Side-chain changes in a nanobody against a Burkholderiaceae protein

The target was a calcium/calmodulin dependent kinase II association family protein from Burkholderiaceae.

Target sequence: MNEEQRILAREQERAQAMIRADIETLSDILSDSLVWVHSSARVQSKSEFLQTLGARDTRYLDIEFDDCVVRIYGGAAVVTGLARMRAEIAGTEKSLRNRYTAVWSREGGRWRMISWQSTALPAEQASGVAR

Starting nanobody, numbered sequentially along the chain: QVQLQESGGGLVQAGGSLRLSCTVSGRTSPLGTNGWFRQAAGKGREFVAAMGWVTDSTYHTDSVKGRFTISKDSAKNTMYLQMNSLKPEDTAVYYCAHSKSVALSPTAEKYDNWGQGTQVTVSS

Modelled complex:
């Protein structure tokens, strides 16, 4: 398994753990230095993100990825792509469509996510073009 | 467009084994999941198993646990269902399905693309 495959496996595992609210798995994948920037511009540390998920204040119902590209620069990796998420936030179900950048760092022989940044796509038009 | 092609179906005696293959083309992301479903004559489509393309996690319905194993060869874009200790009630058309979702879902509506199916017949 090459390093790009390792990063993609960690990305899919992270997203699956978010859907399950699997705090233990997420705590292993997320760096203690994590900065998570939501498409709303809200910023969370690792502990804040995990607390929100564990308390069910945010519940991820589904996550899809598309157009993922991995670029590796020594001990860092940058992933860009599209993410579509269904989430329940403060009791309201939301459908989120974001372009994102995630940054991973090699910490003690493991890839851990240190940054997530997302930007909301414009509202999808009824006659929208696929791709 | 994601396209799926199943193969490996056939007639087998009860207690026997069979391996189904599902070759997937046209994926626009290395992430996502594939699942196996089956439909016996006169019945609805039933979930069998699911697996992610880049993770090793799997999910099998209870009636096949210990007998069926989903697996993959990502380099060949192929997902497999190894079926052991086959029983007559396993007789069905087996469908392969793909989803852009990372979730291992037993719900058919979560899958975006489907193969045409392959018949498995288990004689007593």
């Amino acid at each position: 398994m090459n390093e790009e495959q390792r990063i993609l496996a960690r990305e899919q595992e992270r997203a699956q753990a978010m859907i399950r609210a699997d705090i233990e798995t997420l705590s292993d994948i997320l760096s203690d230095s994590l900065v998570w920037v939501h498409s709303s511009a809200r910023v969370q540390s690792k502990s804040e993100f995990l607390q929100t998920l564990g308390a069910r204040d945010t519940r991820y119902l589904d996550i899809e990825f598309d157009d993922c590209v991995v670029r590796i620069y020594g001990g860092a990796a940058v992933v860009t792509g599209l993410a579509r998420m269904r989430a329940e936030i403060a009791g309201t179900e939301k459908s989120l469509r974001n372009r994102y950048t995630a940054v991973w760092s090699r910490e003690g022989g493991r890839w851990r996510m240190i940054s997530w940044q997302s930007t909301a796509l414009p509202a999808e038009q009824a006659s929208g073009v696929a791709r | 467009q994601v396209q799926l092609q199943e193969s490996g179906g056939g007639l087998v005696q009860a207690g026997g084994s069979l391996r189904l293959s599902c070759t997937v083309s046209g994926r626009t992301s290395p992430l996502g999941t594939n699942g196996w479903f089956r439909q016996a004559a006169g019945k609805g489509r039933e979930f069998v198993a699911a697996m992610g393309w880049v993770t090793d996690s799997t999910y099998h319905t209870d009636s096949v646990k210990g007998r069926f194993t989903i697996s993959k060869d990502s380099a060949k874009n192929t997902m497999y269902l190894q079926m052991n200790s086959l029983k007559p009630e396993d007789t069905a058309v087996y469908y392969c399905a793909h989803s852009k979702s990372v979730a291992l879902s037993p719900t058919a509506e979560k899958y975006d693309n489907w193969g045409q199916g392959t018949q498995v017949t288990v004689s007593s």

All structures and binding outcomes described here were computed, and none was measured.

1. The first variant changed L to R at position 31 and S to I at position 101. In the starting binder, L31 in CDR1 lay against target L8 and F65, and S101 in CDR3 hydrogen-bonded to target D62. The binder bearing both changes was predicted to hold the target far more weakly than the starting design, which remained the running best. No reliable pose emerged. Placing a charge against hydrophobic residues and removing a hydrogen-bonding hydroxyl could each have contributed.

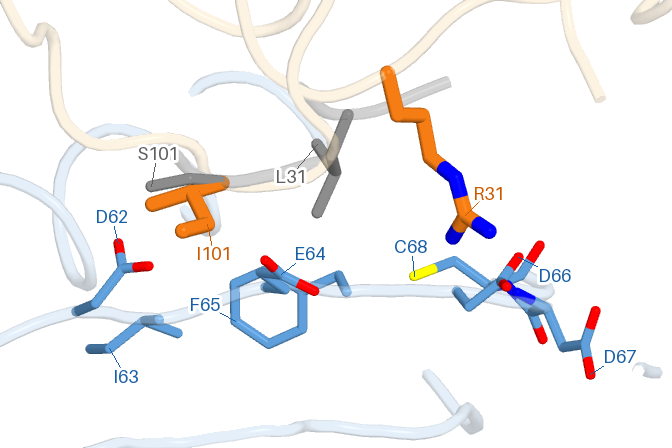
L to R at 31 and S to I at 101, overlaid on the earlier pose near target D62 and F65, with old side chains gray, new ones orange and target residues blue. Each close-up shows one of several predicted models, with close polar atoms joined by dashes; some don't hold up in repeat predictions, and the text doesn't count them.

2. W was changed to S at position 53 in CDR2, where the tryptophan only grazed target Q12. The variant's predicted affinity was higher than that of the running best, and the change was carried forward. S53 also made only marginal contact with Q12. Elsewhere, binder L31 gained contact with target E11, and binder D112 no longer sat near the similarly charged target E64. Removing a bulky, little-used ring may have let the loops settle more favorably.

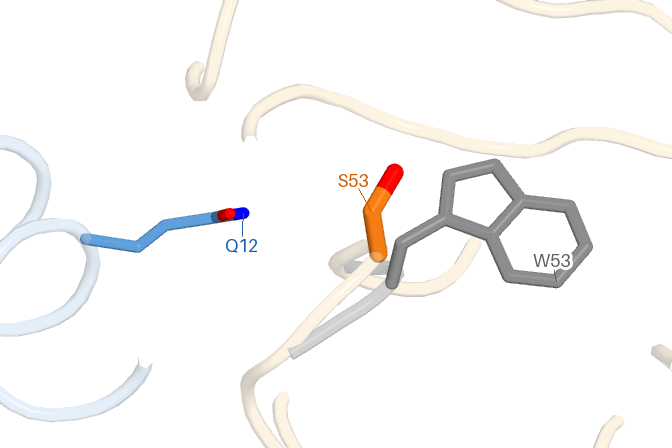
W to S at 53, beside target Q12.

3. Within CDR1, S was changed to R at position 29 and L to W at position 31. S29 had brushed target F65 and D66, while L31 rested against target L8, E11, F65 and C68. The effect on this binder was a large fall in predicted affinity, and neither change was kept. The variant could not be placed on the target with confidence. Tryptophan may have been too large for the leucine's site, although the arginine could also have been responsible.

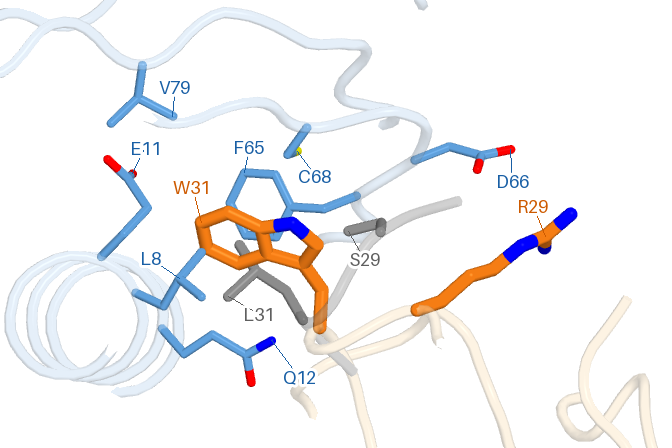
S to R at 29 and L to W at 31, with target L8, F65, D66 and C68.

4. S was changed to K at position 101, removing the hydroxyl bonded to target D62. The binder bearing lysine was predicted to bind about as well as the running best, which was retained. K101 lay against target D62 and formed a salt bridge with target E64. Binder L31, V54 and T55 gained backbone hydrogen bonds to target Q12, but other contacts disappeared, including the bond from binder S57 to target Q16. Gains and losses plausibly cancelled.

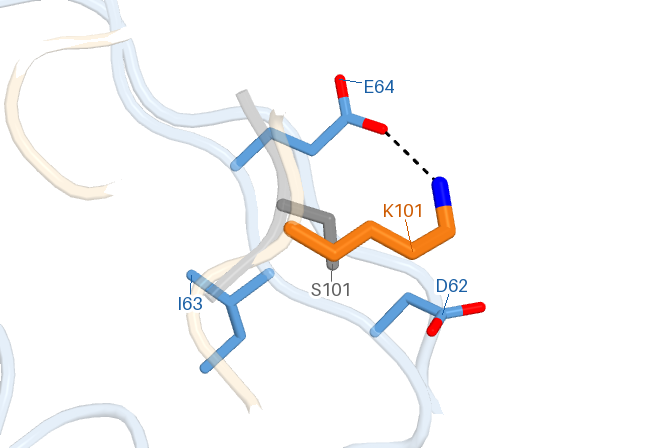
S to K at 101, with target D62, I63 and E64.

5. P was changed to S at position 30 in CDR1, and V to I at position 54 in CDR2. P30 had contacted target L8 and C68, and V54 target L8, A9 and Q12. The variant's computed affinity was about the same as that of the running best, and it was set aside. S30 only skimmed target L8 and Q12, I54 extended its contacts to target Q5, and binder L31 lost target E11. Added packing in one loop may have offset lost packing in the other.

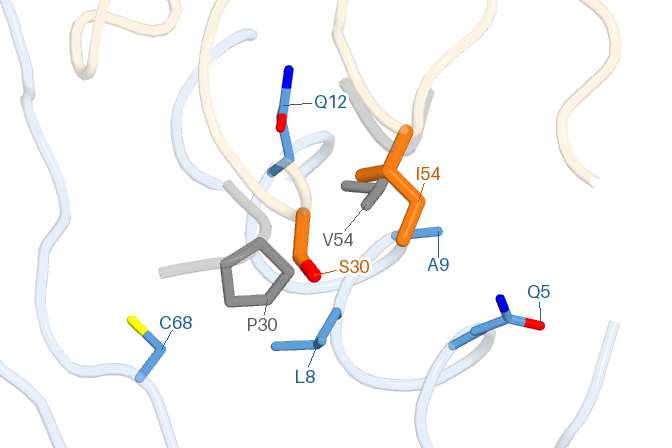
P to S at 30 and V to I at 54, with target Q5, L8, A9 and Q12.

6. L was changed to T at position 31, and K to H at position 110 in CDR3. L31 had sat against target L8, E11, F65 and C68, and K110 had formed a salt bridge with target D62. Together the changes sharply lowered predicted affinity and were discarded. No dependable pose was obtained. The smaller, more polar threonine may have covered the hydrophobic patch poorly, and a mostly neutral histidine would be a weaker partner for aspartate.

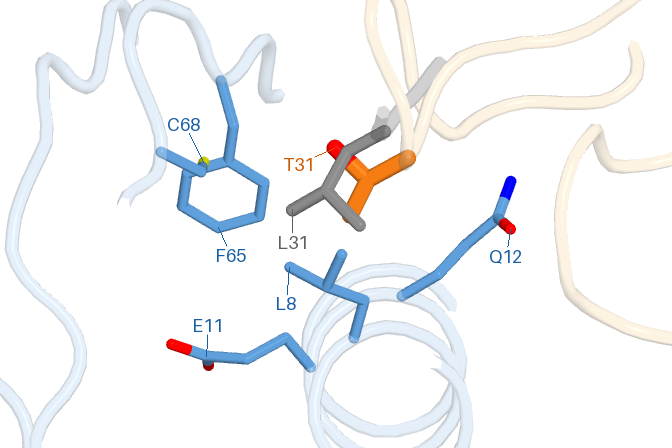
L to T at 31, with target L8, E11, F65 and C68.

7. L was changed to I at position 31 and S to P at position 101, altering the residues that met the patch around target L8 and F65 and the side chain of target D62, respectively. The binder bearing this pair was predicted to bind far worse than the running best and was dropped. Its placement was uncertain. Isoleucine branches closer to the backbone than leucine, while proline restricts the loop and lacks a hydroxyl, so either could have disturbed the fit.

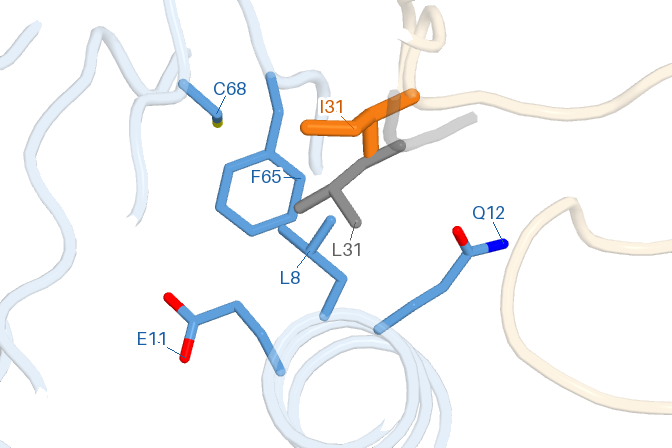
L to I at 31, overlaid on the earlier pose near target L8, F65 and C68.

8. In CDR1, T was changed to H at position 28 and S to V at position 29. T28 had no consistent partner, and S29 lightly touched target F65 and D66. The variant's modelled affinity exceeded that of the running best, and both changes were kept. H28 now lay against target V69 and V29 against target L8, while binder P30 lost target L8 and binder L31 lost target E11. The new packing probably outweighed these losses, although neither change was tested alone.

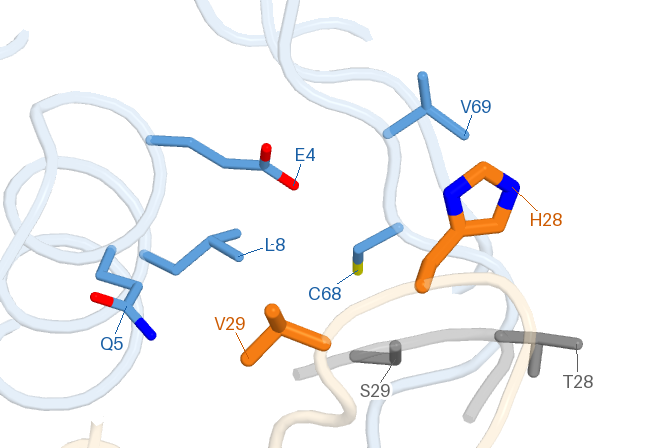
T to H at 28 and S to V at 29, with the old binder overlaid on the new pose near target L8 and V69.

9. A was changed to N at position 103 in CDR3, where alanine had scarcely reached target D62. This change raised predicted affinity, and the variant became the running best. N103 hydrogen-bonded to target D62 and to the backbone of target L61. The amide apparently supplied the reach and polarity needed to engage this strand, which a methyl group could not.

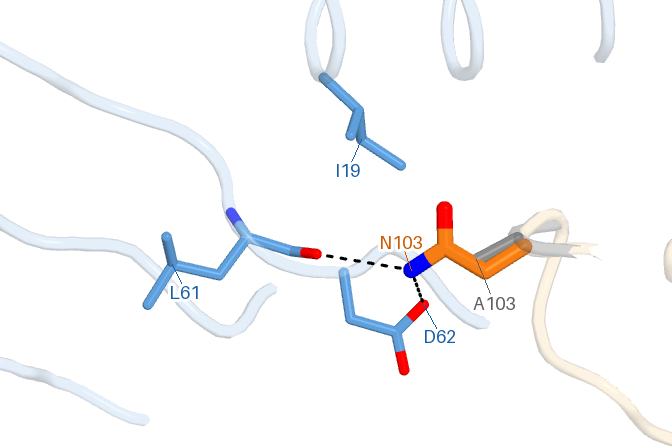
A to N at 103, with target I19, L61 and D62.

10. S was changed to N at position 101, where serine still hydrogen-bonded to target D62. The binder bearing this change was predicted to bind less well than the running best, so serine stayed. N101 touched target E64 but made no bond to D62. Lysine had also given up that bond, but its salt bridge may have provided compensation that neutral asparagine lacked.

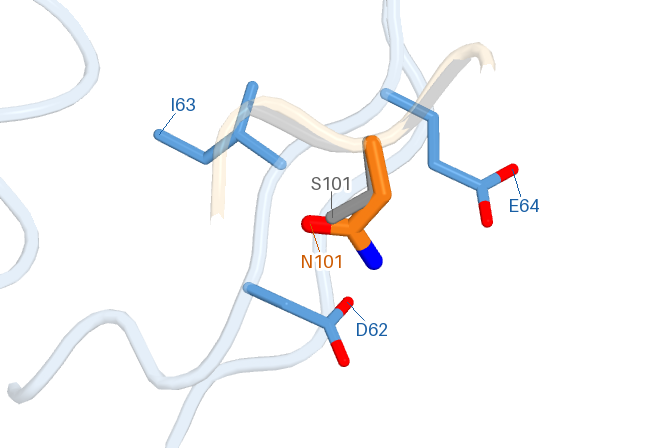
S to N at 101, with target D62, I63 and E64.

11. L was changed to F at position 31, where leucine contacted target L8, F65 and C68. The variant's predicted affinity was far below that of the running best, and leucine was retained. F31 kept those partners and added target E11 and Q12, so lost contacts did not explain the result. The rigid ring may have crowded a site better shaped for leucine. Unlike the earlier pairs, this variant isolated the sensitivity of position 31.

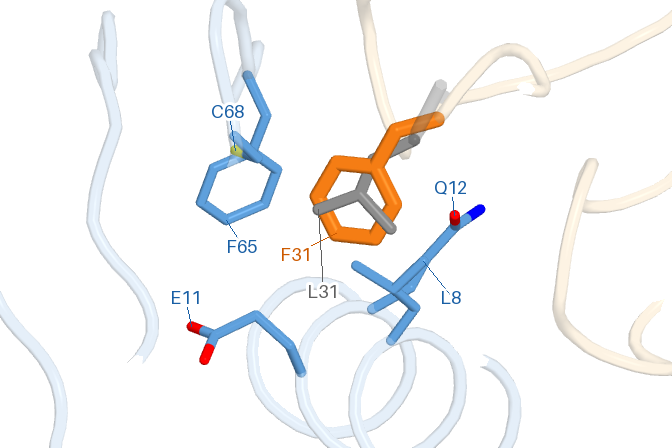
L to F at 31, with target L8, E11, Q12, F65 and C68.

12. T was changed to R at position 55 in CDR2, where threonine rested on target Q12. The change greatly reduced computed affinity and was not kept. R55 lay along target A9, Q12 and E13 and hydrogen-bonded to target Q16, but binder H28 and V29 lost their respective contacts with target V69 and L8. Accommodating the long side chain against the helix may have shifted CDR1 away.

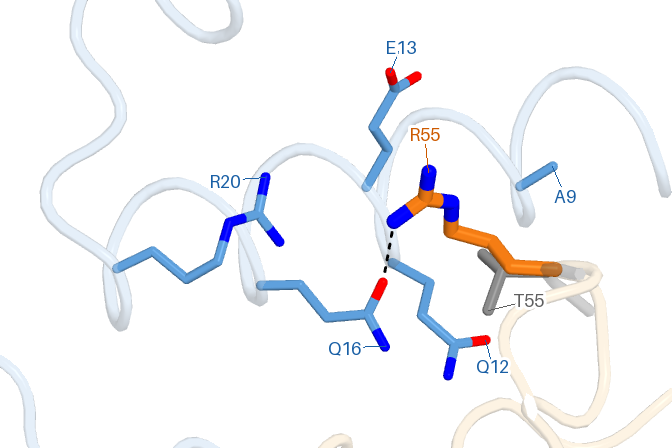
T to R at 55, with target A9, Q12, E13 and Q16.

13. G was changed to A at position 52 in CDR2, and L to F at position 104 in CDR3. G52 had made glancing contact with target Q12, and L104 with target Q16. The binder bearing both was expected to bind more weakly than the running best and was set aside. A52 only grazed target Q12 and Q16, F104 found no stable partner, and binder V54 gained a backbone hydrogen bond to target Q12. These contacts did not account for the decline.

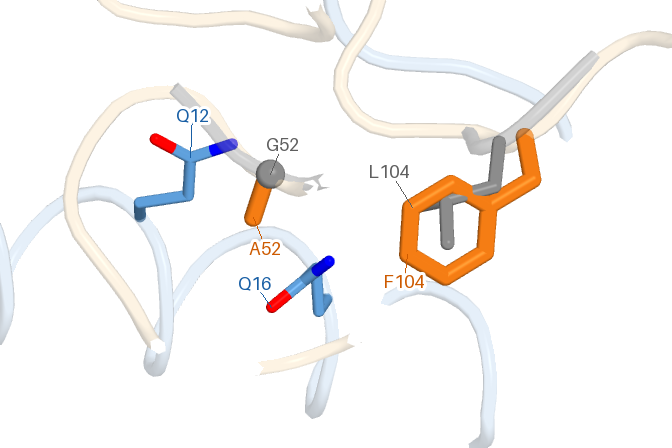
G to A at 52 and L to F at 104, with target Q12 and Q16.

14. G was changed to S at position 32 in CDR1, whose backbone hydrogen-bonded to target Q12. Compared with the running best, the variant had much lower predicted affinity, so glycine stayed. S32 preserved the bond, and binder L31, V54 and T55 gained interactions with target Q12. However, binder H28, V29 and framework S74 lost their contacts with target V69, L8 and Q5, respectively. Glycine's small size or backbone freedom may have been needed to seat the loop.

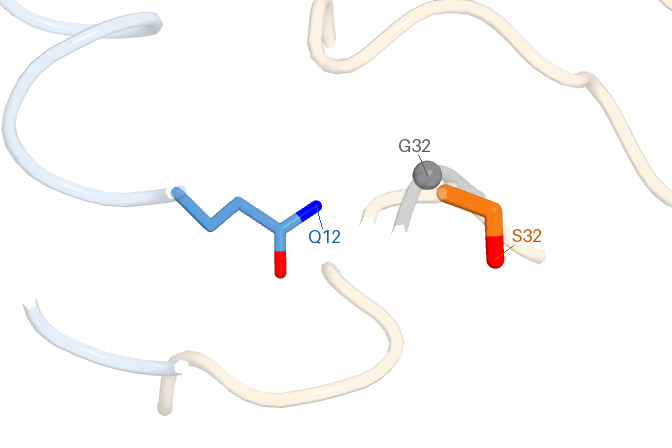
G to S at 32, beside target Q12.

15. T was changed to S at position 55, removing a methyl group from a residue that lay against target Q12. This lowered modelled affinity, and threonine was retained. S55 still touched Q12 and added a hydrogen bond to target Q16, while the backbone of binder V54 bonded to target Q12. Both serine and arginine had thus reached Q16 yet fared worse, suggesting that threonine's compact, branched shape mattered more than that bond.

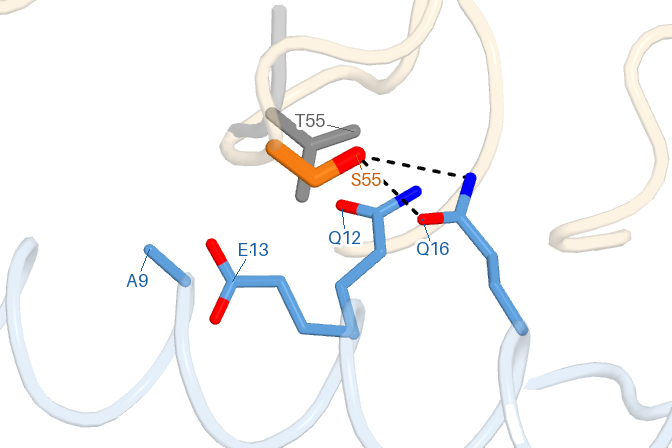
T to S at 55, with target A9, Q12, E13 and Q16.

16. V was changed to I at position 102 and N to H at position 103. V102 had nestled among target Q12, A15, Q16, I63 and F65, with backbone hydrogen bonds to Q16 and I63, while N103 bonded to target L61 and D62. The binder bearing these changes was predicted to bind far worse than the running best and was discarded. I102 additionally reached target I19 but lost the Q16 bond. H103 kept the L61 bond but merely touched D62. Either larger side chain could have upset the hydrogen-bond geometry.

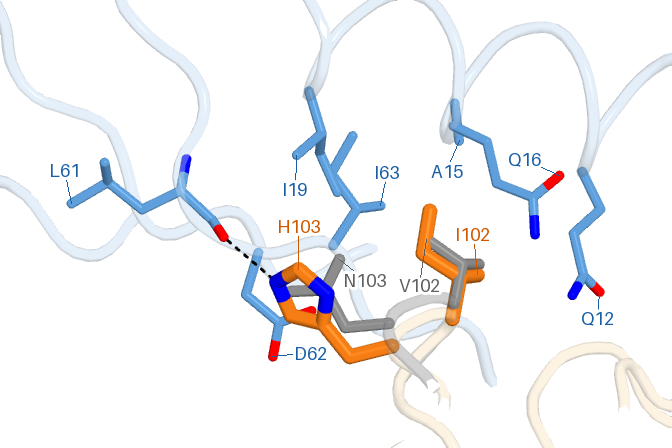
V to I at 102 and N to H at 103, with target Q16, I19, L61, D62 and I63.

17. S was changed to D at position 57 in CDR2, where serine hydrogen-bonded to target Q16. The variant's predicted affinity was higher than that of the running best, and the change was kept. D57 bonded to the same residue, so no new partner explained the gain. A carboxylate may have accepted a hydrogen bond from the glutamine amide more effectively than a hydroxyl.

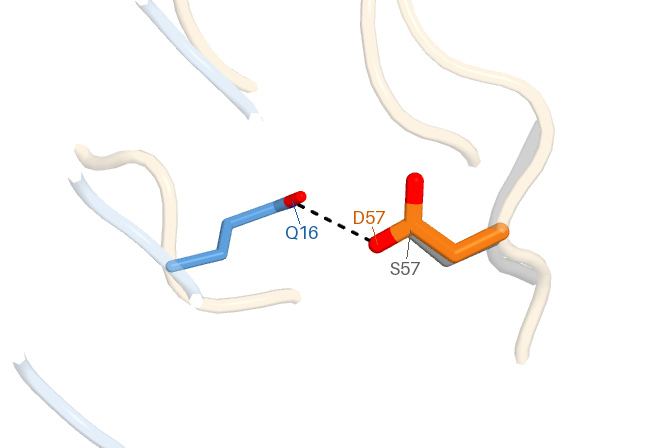
S to D at 57, beside target Q16.

The best design overall was variant 17, which carried T to H at position 28, S to V at 29, W to S at 53, S to D at 57 and A to N at 103. Its interface was modelled with confidence, and its predicted binding was far better than that of the starting nanobody.

Final sequence: QVQLQESGGGLVQAGGSLRLSCTVSGRHVPLGTNGWFRQAAGKGREFVAAMGSVTDDTYHTDSVKGRFTISKDSAKNTMYLQMNSLKPEDTAVYYCAHSKSVNLSPTAEKYDNWGQGTQVTVSS

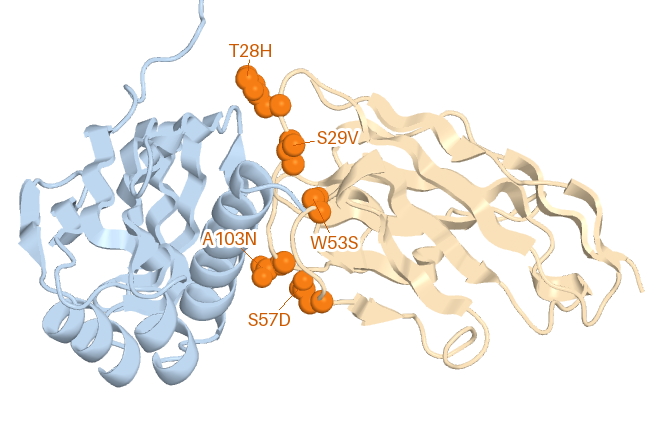
The final complex, with the target pale blue, the binder pale orange and side chains differing from the start as orange spheres.

Taken together, the predictions favored closely fitting aliphatic side chains at the center of the interface: binder L31 against target L8, F65 and C68, and binder V102 between the helix bearing target Q12 and the strand bearing target I63. Binder H28 and V29, favored as a pair, extended the packing. Along the helix, the preferred binder had glycine at 32, serine rather than tryptophan at 53, a branched hydrophobic residue at 54, threonine at 55 and aspartate at 57, facing target Q16. Along the acidic strand, it had short polar residues, S101 and N103, bonded to target D62. Binder K100, which was never varied, formed a salt bridge with target D66.

The predictions argued against replacing binder L31, since every variant that did so fared far worse, although only phenylalanine was tested alone. They also disfavored serine at 32, arginine or serine at 55, enlarging 102 and 103 together, and giving up the bond from position 101 to target D62 without compensation. Additional contacts did not reliably improve predicted affinity, particularly when existing ones were lost in exchange.